The starting design was a 121-residue nanobody against a 5-fold beta-flower protein from Fulvivirga. All structures and binding effects described here were computed, and none was measured.

Target sequence: MIEVKNNSGQVLFKIENNTLTNNQGQELLFLDDGTVKNAGGRTLLTINGKDAISIMDDKPIISCVDGNIINLSGQVIGKVEGATTQEEMTFGAGGYILLA

Starting design: QVQLQESGGGLVQPGGSLRLSCAASGRIDSNYLGSWFRQAPGKEREFVAVAFGPGGSTFYADSVQGRFTVSRDDAKNTVYLQMNSLKPEDTAVYYCAIELLTSTTETAEYWGQGTQVTVSS

Backbone model:
Amino acid sequence: MIEVKNNSGQVLFKIENNTLTNNQGQELLFLDDGTVKNAGGRTLLTINGKDAISIMDDKPIISCVDGNIINLSGQVIGKVEGATTQEEMTFGAGGYILLA
Amino acid sequence: QVQLQESGGGLVQPGGSLRLSCAASGRIDSNYLGSWFRQAPGKEREFVAVAFGPGGSTFYADSVQGRFTVSRDDAKNTVYLQMNSLKPEDTAVYYCAIELLTSTTETAEYWGQGTQVTVSS
Repeated sequence: MIEVKNNSGQVLFKIENNTLTNNQGQELLFLDDGTVKNAGGRTLLTINGKDAISIMDDKPIISCVDGNIINLSGQVIGKVEGATTQEEMTFGAGGYILLA
Repeated sequence: QVQLQESGGGLVQPGGSLRLSCAASGRIDSNYLGSWFRQAPGKEREFVAVAFGPGGSTFYADSVQGRFTVSRDDAKNTVYLQMNSLKPEDTAVYYCAIELLTSTTETAEYWGQGTQVTVSS
């Protein structure tokens, strides 16, 4: 069970089976072979290690380092807890920046 | 189905300001990305700005960083682009795009028809 939290410790999203859901149970994002997709299958981000890369301009928009979600200014804005791979952590951070 | 209508374009002098609006018709929830692209004559369409999620994270092309501000008003289903310190190089047709994140249907990306912005003396 992977949880995506803000800095207040509030769980905003959960990840199971490469699927990110909000607290209303809506399945919003899907991890597929290093890409982050919407429900219609369109790629929104690609994952390059610690960085989630926007397909709009091929630039990083968020990072996850040791479970800390780090914005482009270097600020920790949340956490991904319970992930076992870097890809899962970066997916969670990508979900945070797209949805929170 | 969602239809997008841009407005707010026009002729403005260098250094001036314009605010573009992109109103979405149809029912959408707040789980969408709202973005702006532009296309100058003879050039490819290029990314300008995006407003992610209801939390309001925003990202900009380097050429507009610090001058343009993208925002959302989810009560009105509208995405805005505030353009300040306009330069002749900003002259283009500006397009709004919305990507629905919760759609399970085949079409989740919608584009407006564009609005002309001309920056000239």

Numbering is sequential along each chain, with no antibody scheme applied. The binder's CDR2 lay against a hydrophobic patch, with F52 and F59 together covering target I61, L72, I97 and L98. From CDR3, E99 and E109 formed salt bridges with target R42, while L101 rested on target L44 and L99. CDR1 reached target L28 and L98, and the framework met target M56, D57 and K59. Each mutant was made from, and compared with, the best design so far, called the parent.

The predicted outcome of G56V, in CDR2, was a loss of binding. Valine only grazed target A100, as glycine had, but binder N31, L33 and F52 came away from target L28, L98 and I61, respectively. A branched residue may have strained a turn suited to glycine.

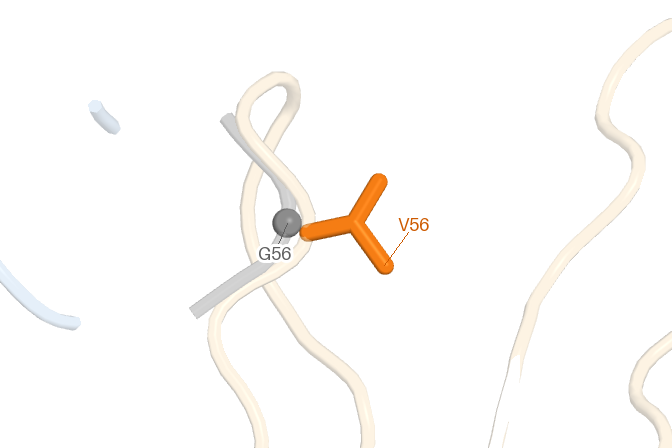
G56V, with no target residue near enough to draw; close-ups show the old side chain in gray, the new in orange and target residues in blue. These views use one predicted model apiece and draw its polar contacts as dashes; a bond that most other predictions lack is treated as absent in the text.

N31V, in CDR1, had an essentially neutral influence on modelled binding. Asparagine had rested on target L28, whereas valine just brushed target L99, and binder F52 left target I97. Neither lost contact seemed critical. The parent was kept.

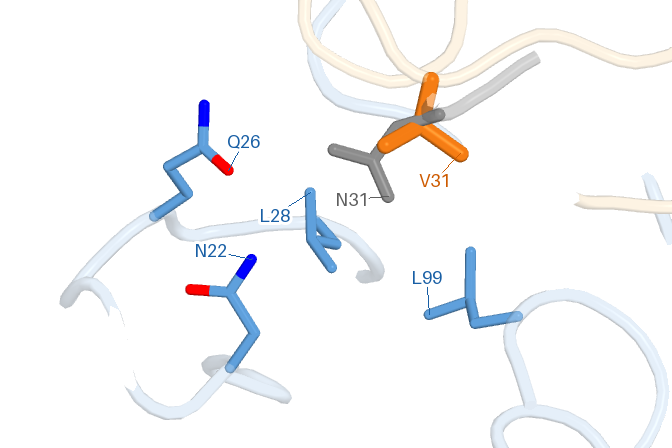
N31V with target N22, Q26, L28 and L99.

The CDR2 mutant P54E was predicted to associate with the target less readily than the parent. Proline had lightly touched target L99, and the mutant could not be placed reliably. Losing the ring's rigidity, or bringing a charge near leucine, may have been the cost.

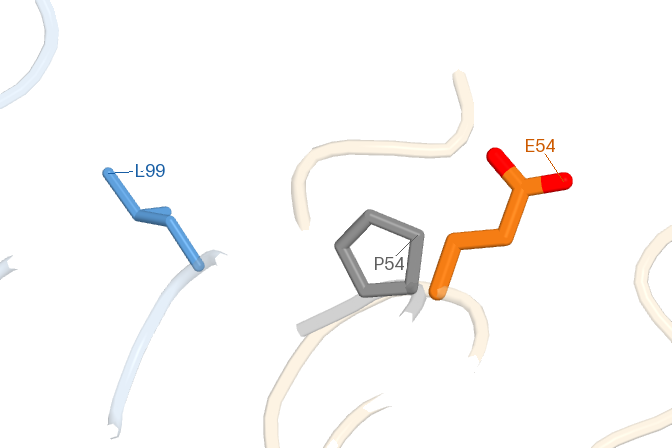
P54E beside target L99.

Swapping in E99K, in CDR3, left a far weaker predicted binder. Glutamate had hydrogen-bonded to target N38, lain against R42 and L44, and paired with the charge of R42. No dependable pose emerged for lysine, but repulsion from that arginine was a likely cause.

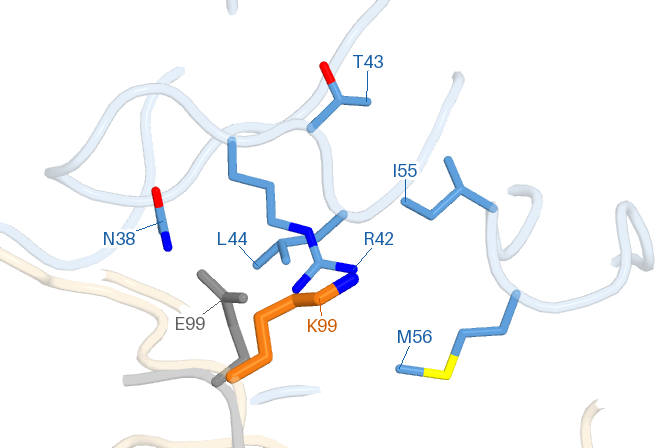
E99K overlaid on the parent's pose, near target N38, R42 and L44.

With F59L, in CDR2, the binder was expected to bind much as before. Phenylalanine had covered target I61, L72 and I97; leucine kept I61 and reached D57. Binder L33, F52 and E99 also lost some packing. A smaller hydrophobic residue apparently sufficed, but the edit was not carried forward.

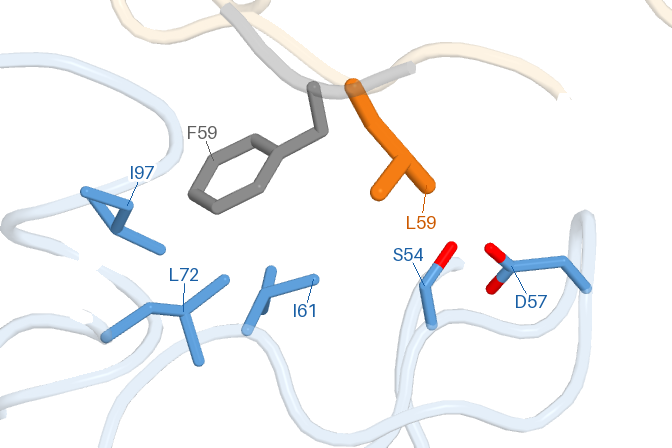
F59L among target D57, I61, L72 and I97.

Next came E99D, which raised predicted affinity relative to the parent. Aspartate kept the hydrogen bond to target N38 and the salt bridge and packing with R42, but no longer reached L44. Binder F52 left target I97, and binder L100 lost its backbone hydrogen bond to target N38. The shorter acid may have held the arginine with less flexibility to give up, though the contacts alone did not explain the gain. This mutant became the parent.

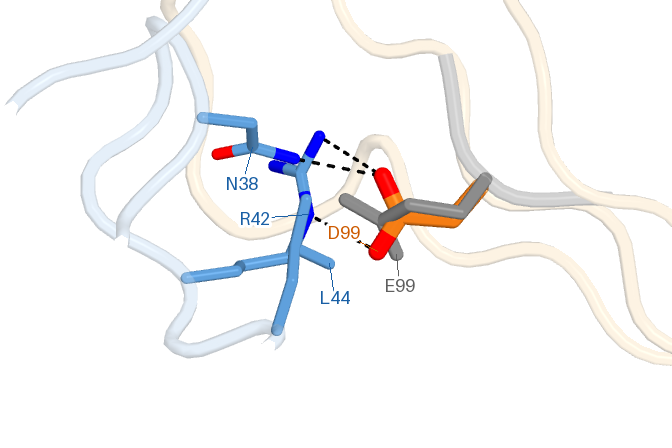
E99D with target N38, R42 and L44.

The computed result of S103P, in CDR3, was weaker binding. Serine had made a backbone hydrogen bond with target G40; proline, which has no amide hydrogen, sat against target A39 instead. Binder D99 lost its hydrogen bond to target N38 while L100 regained one, apparently a poor exchange in this parent.

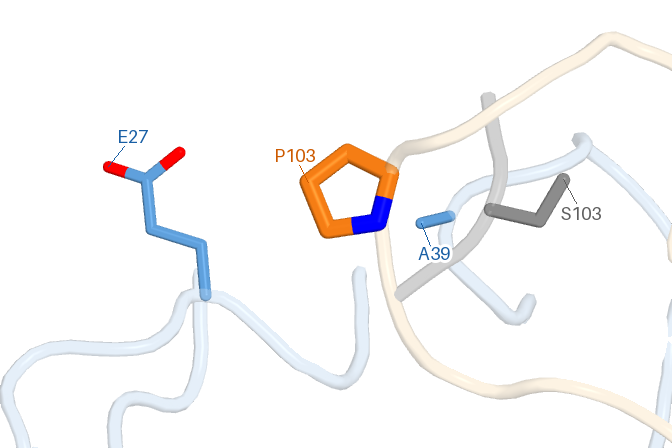
S103P near target E27 and A39, with the parent overlaid on the mutant's pose.

Together, F52I, S57P and D99E strongly disfavored predicted binding. In the parent, F52 had touched target I61 and L98, S57 had touched I97, and D99 had held N38 and R42. The mutant had no trustworthy pose. D99E undid the earlier gain and the other edits may have distorted CDR2, but their shares could not be separated.

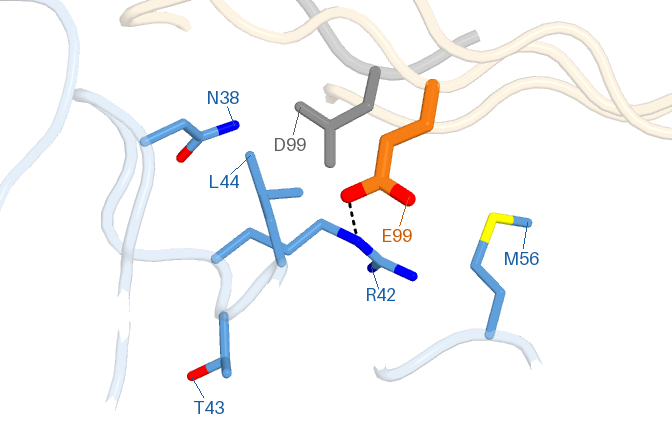
D99E with target N38, R42, L44 and M56.

The D99N mutant was modelled as associating less readily than the parent. Asparagine preserved the hydrogen bond to target N38 but lost both the salt bridge and the packing with R42. Since the two side chains are similar in size, giving up the arginine contact with nothing in return was the probable cause.

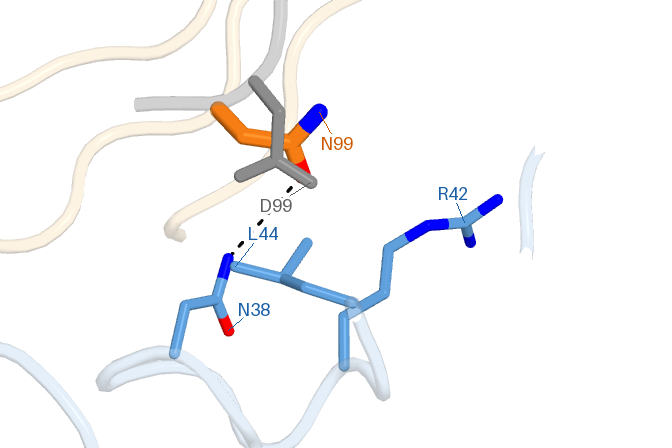
D99N with target N38, R42 and L44.

Introducing G55Y, in CDR2, made the nanobody a much weaker predicted binder. Glycine's backbone hydrogen bond with target A100 gave way to tyrosine packing on the same residue. The turn may have needed a backbone shape that glycine adopts most easily.

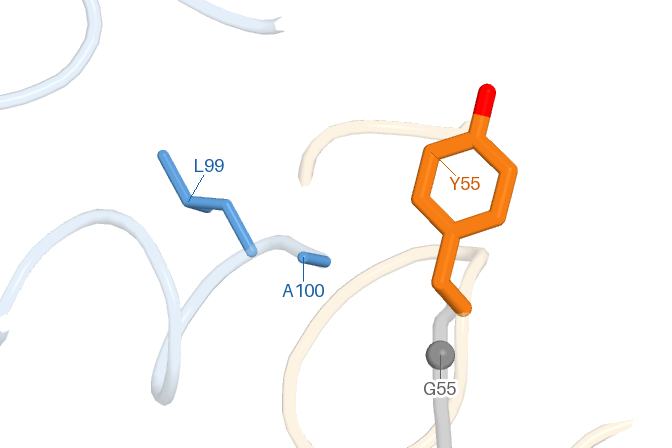
G55Y beside target L99 and A100.

With S57N, also in CDR2, the binder was expected to hold the target more tightly. Serine had simply rested on target I97; asparagine kept that contact and hydrogen-bonded to the backbone of I97 and A100. Binder P54 now packed against target L99, and G55 bonded to that leucine's backbone. The amide seemed to fasten the loop to the end of the target helix. S57N joined E99D in the parent.

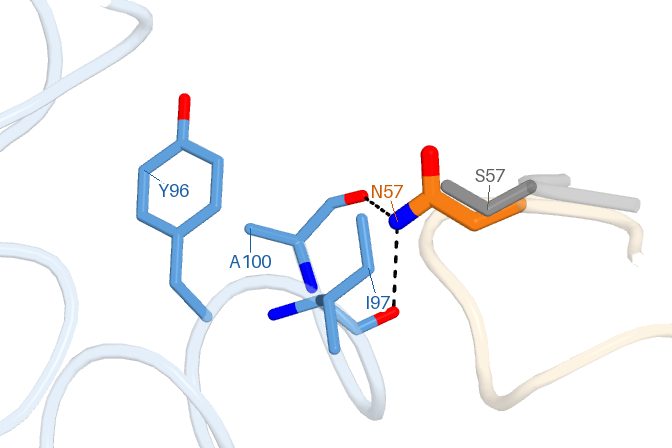
S57N with target Y96, I97 and A100.

The next mutant combined F52H, D99I and S103P, and its predicted affinity rose above the parent's. H52 stayed on target L98 and traded contact with I61 for a hydrogen bond to the backbone of I97. I99 gave up aspartate's bonds to target N38 and R42 and lay against R42 and L44. P103 lost the backbone bond to target G40, only skimming it and A39.

Elsewhere, binder F37 met target M56, L101 met target L99, and the L100 backbone bonded to target N38. Binder L33 left target L44, and S35 and V50 left target M56. Nonpolar packing at position 99 may have replaced the salt bridge, and proline may have cost less with no aspartate bond to disturb, but no single edit could be credited. All three were carried forward.

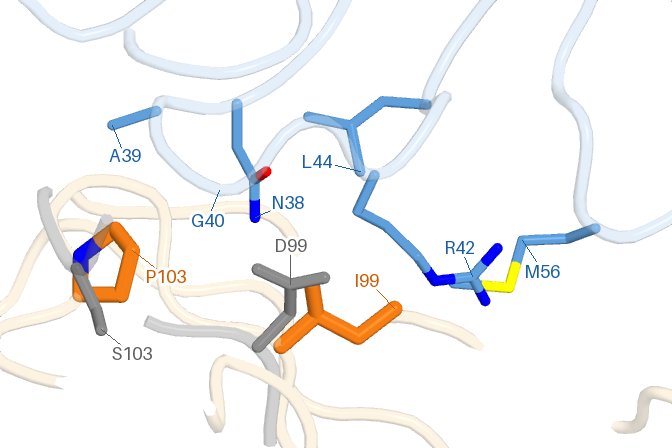
D99I and S103P with target N38, A39, G40, R42 and L44.

The predicted outcome of G55W, F59K and P103L was a large loss of binding. G55 had bonded to the backbone of target L99, F59 had covered I61, L72 and I97, and P103 had made little contact. The new arrangement was uncertain. Bulk in the turn and a charge on the hydrophobic patch were both plausible causes.

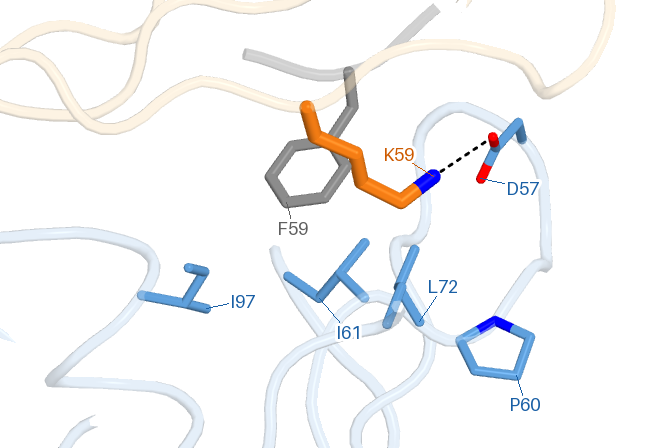
F59K among target D57, I61, L72 and I97.

A108Q, in CDR3, heavily disfavored modelled binding. Alanine had scarcely reached target N38, whereas glutamine rested on G40 and hydrogen-bonded to the backbone of G40 and R42. Binder L33 and V50 gained contact with target M56, while P54 left target L99. These changes did not account for so large a drop.

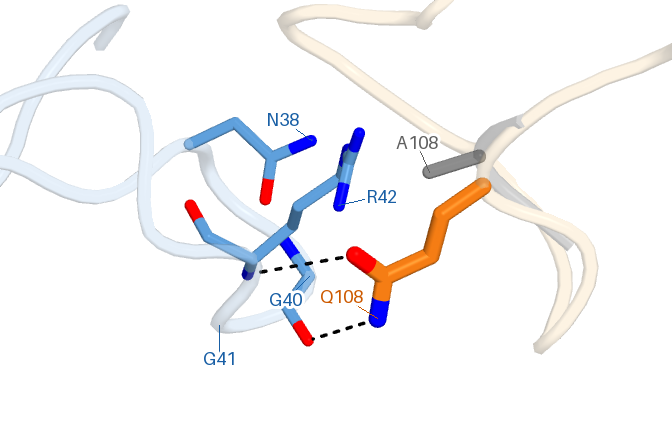
A108Q with target N38, G40, G41 and R42.

The CDR1 mutant D29V was predicted to associate far less readily than the parent. Aspartate had only brushed target Q26, and the mutant could not be positioned with confidence. So faint a contact explained little; an effect on loop shape was possible.

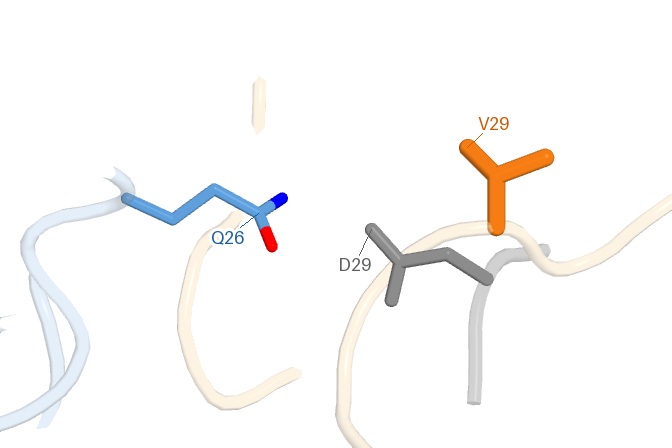
D29V overlaid on the parent's pose, beside target Q26.

Swapping in S35T, H52D and I99N left a far weaker predicted binder, with no reliable pose. S35 had been at the edge of target M56, H52 had engaged I97 and L98, and I99 had lain on R42 and L44. Aspartate and asparagine probably suited those largely nonpolar contacts poorly, though the edits were not tested separately in this parent.

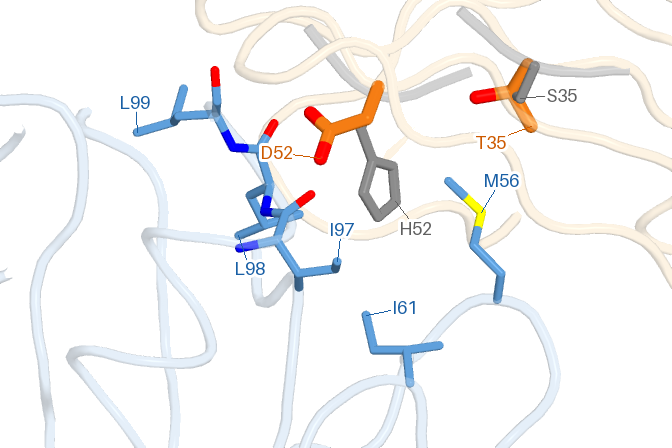
H52D and S35T overlaid on the parent's pose, near target M56, I61, I97 and L98.

With F59P, L100T and E109T, the binder was expected to bind much less tightly. F59 had covered target I61, L72 and I97, the L100 backbone had bonded to N38, and E109 had paired with R42. The mutant's contacts could not be assigned, but removing both the aromatic ring and the acid plausibly weakened two parts of the interface.

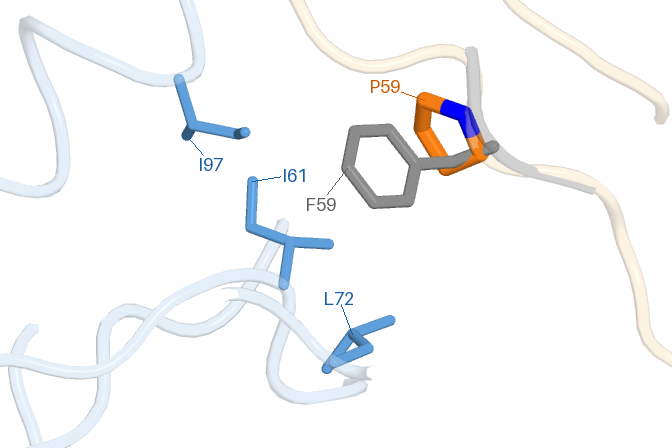
F59P overlaid on the parent's pose, with target I61, L72 and I97.

For L33R, G55Q and P103L together, computed affinity fell far below the parent's. L33 had rested on target L98, G55 had bonded to the backbone of L99, and P103 had grazed A39 and G40. No convincing pose was found. A charge beside leucine and the loss of the turn's glycine were possible reasons, neither isolated here.

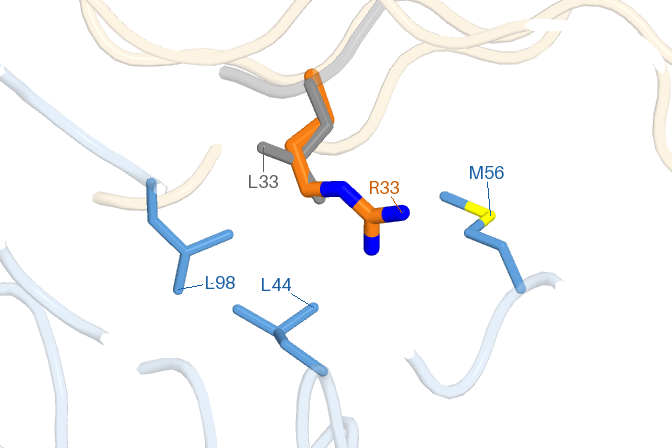
L33R overlaid on the parent's pose, with target L44, M56 and L98.

The best design overall differed from the start by F52H, S57N, E99I and S103P. It was predicted to bind far better than the starting nanobody, and its interface was modelled with confidence.

Final design: QVQLQESGGGLVQPGGSLRLSCAASGRIDSNYLGSWFRQAPGKEREFVAVAHGPGGNTFYADSVQGRFTVSRDDAKNTVYLQMNSLKPEDTAVYYCAIILLTPTTETAEYWGQGTQVTVSS

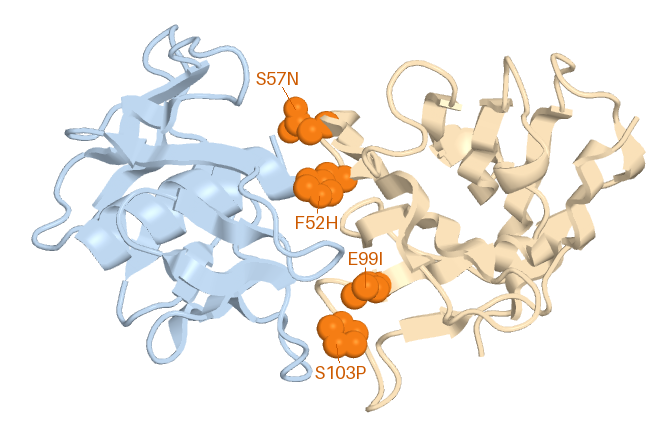
The whole final complex, with the target in pale blue, the binder in pale orange and side chains that differ from the start as orange spheres.

The predictions favored a CDR2 that both covered the target's I97 to L99 helix end and hydrogen-bonded to its backbone. Binder H52 and N57 bonded through their side chains, and G53 and G55 through the main chain. Position 59 suited a hydrophobic residue against target I61, with phenylalanine and leucine about equal. Binder L33, F37, F47 and L101 supplied further nonpolar contact, while the acids D62 and E109 paired with target K59 and R42.

At binder position 99, the predictions favored a side chain that engaged target R42: either an acid, preferably aspartate, or isoleucine packing on R42 and L44, seen only alongside H52 and P103. They disfavored lysine or asparagine there, S103P as a lone edit in the D99 parent, and the peripheral edits D29V and A108Q. They also favored leaving the P54, G55 and G56 turn intact, since every mutant that altered it lost predicted binding.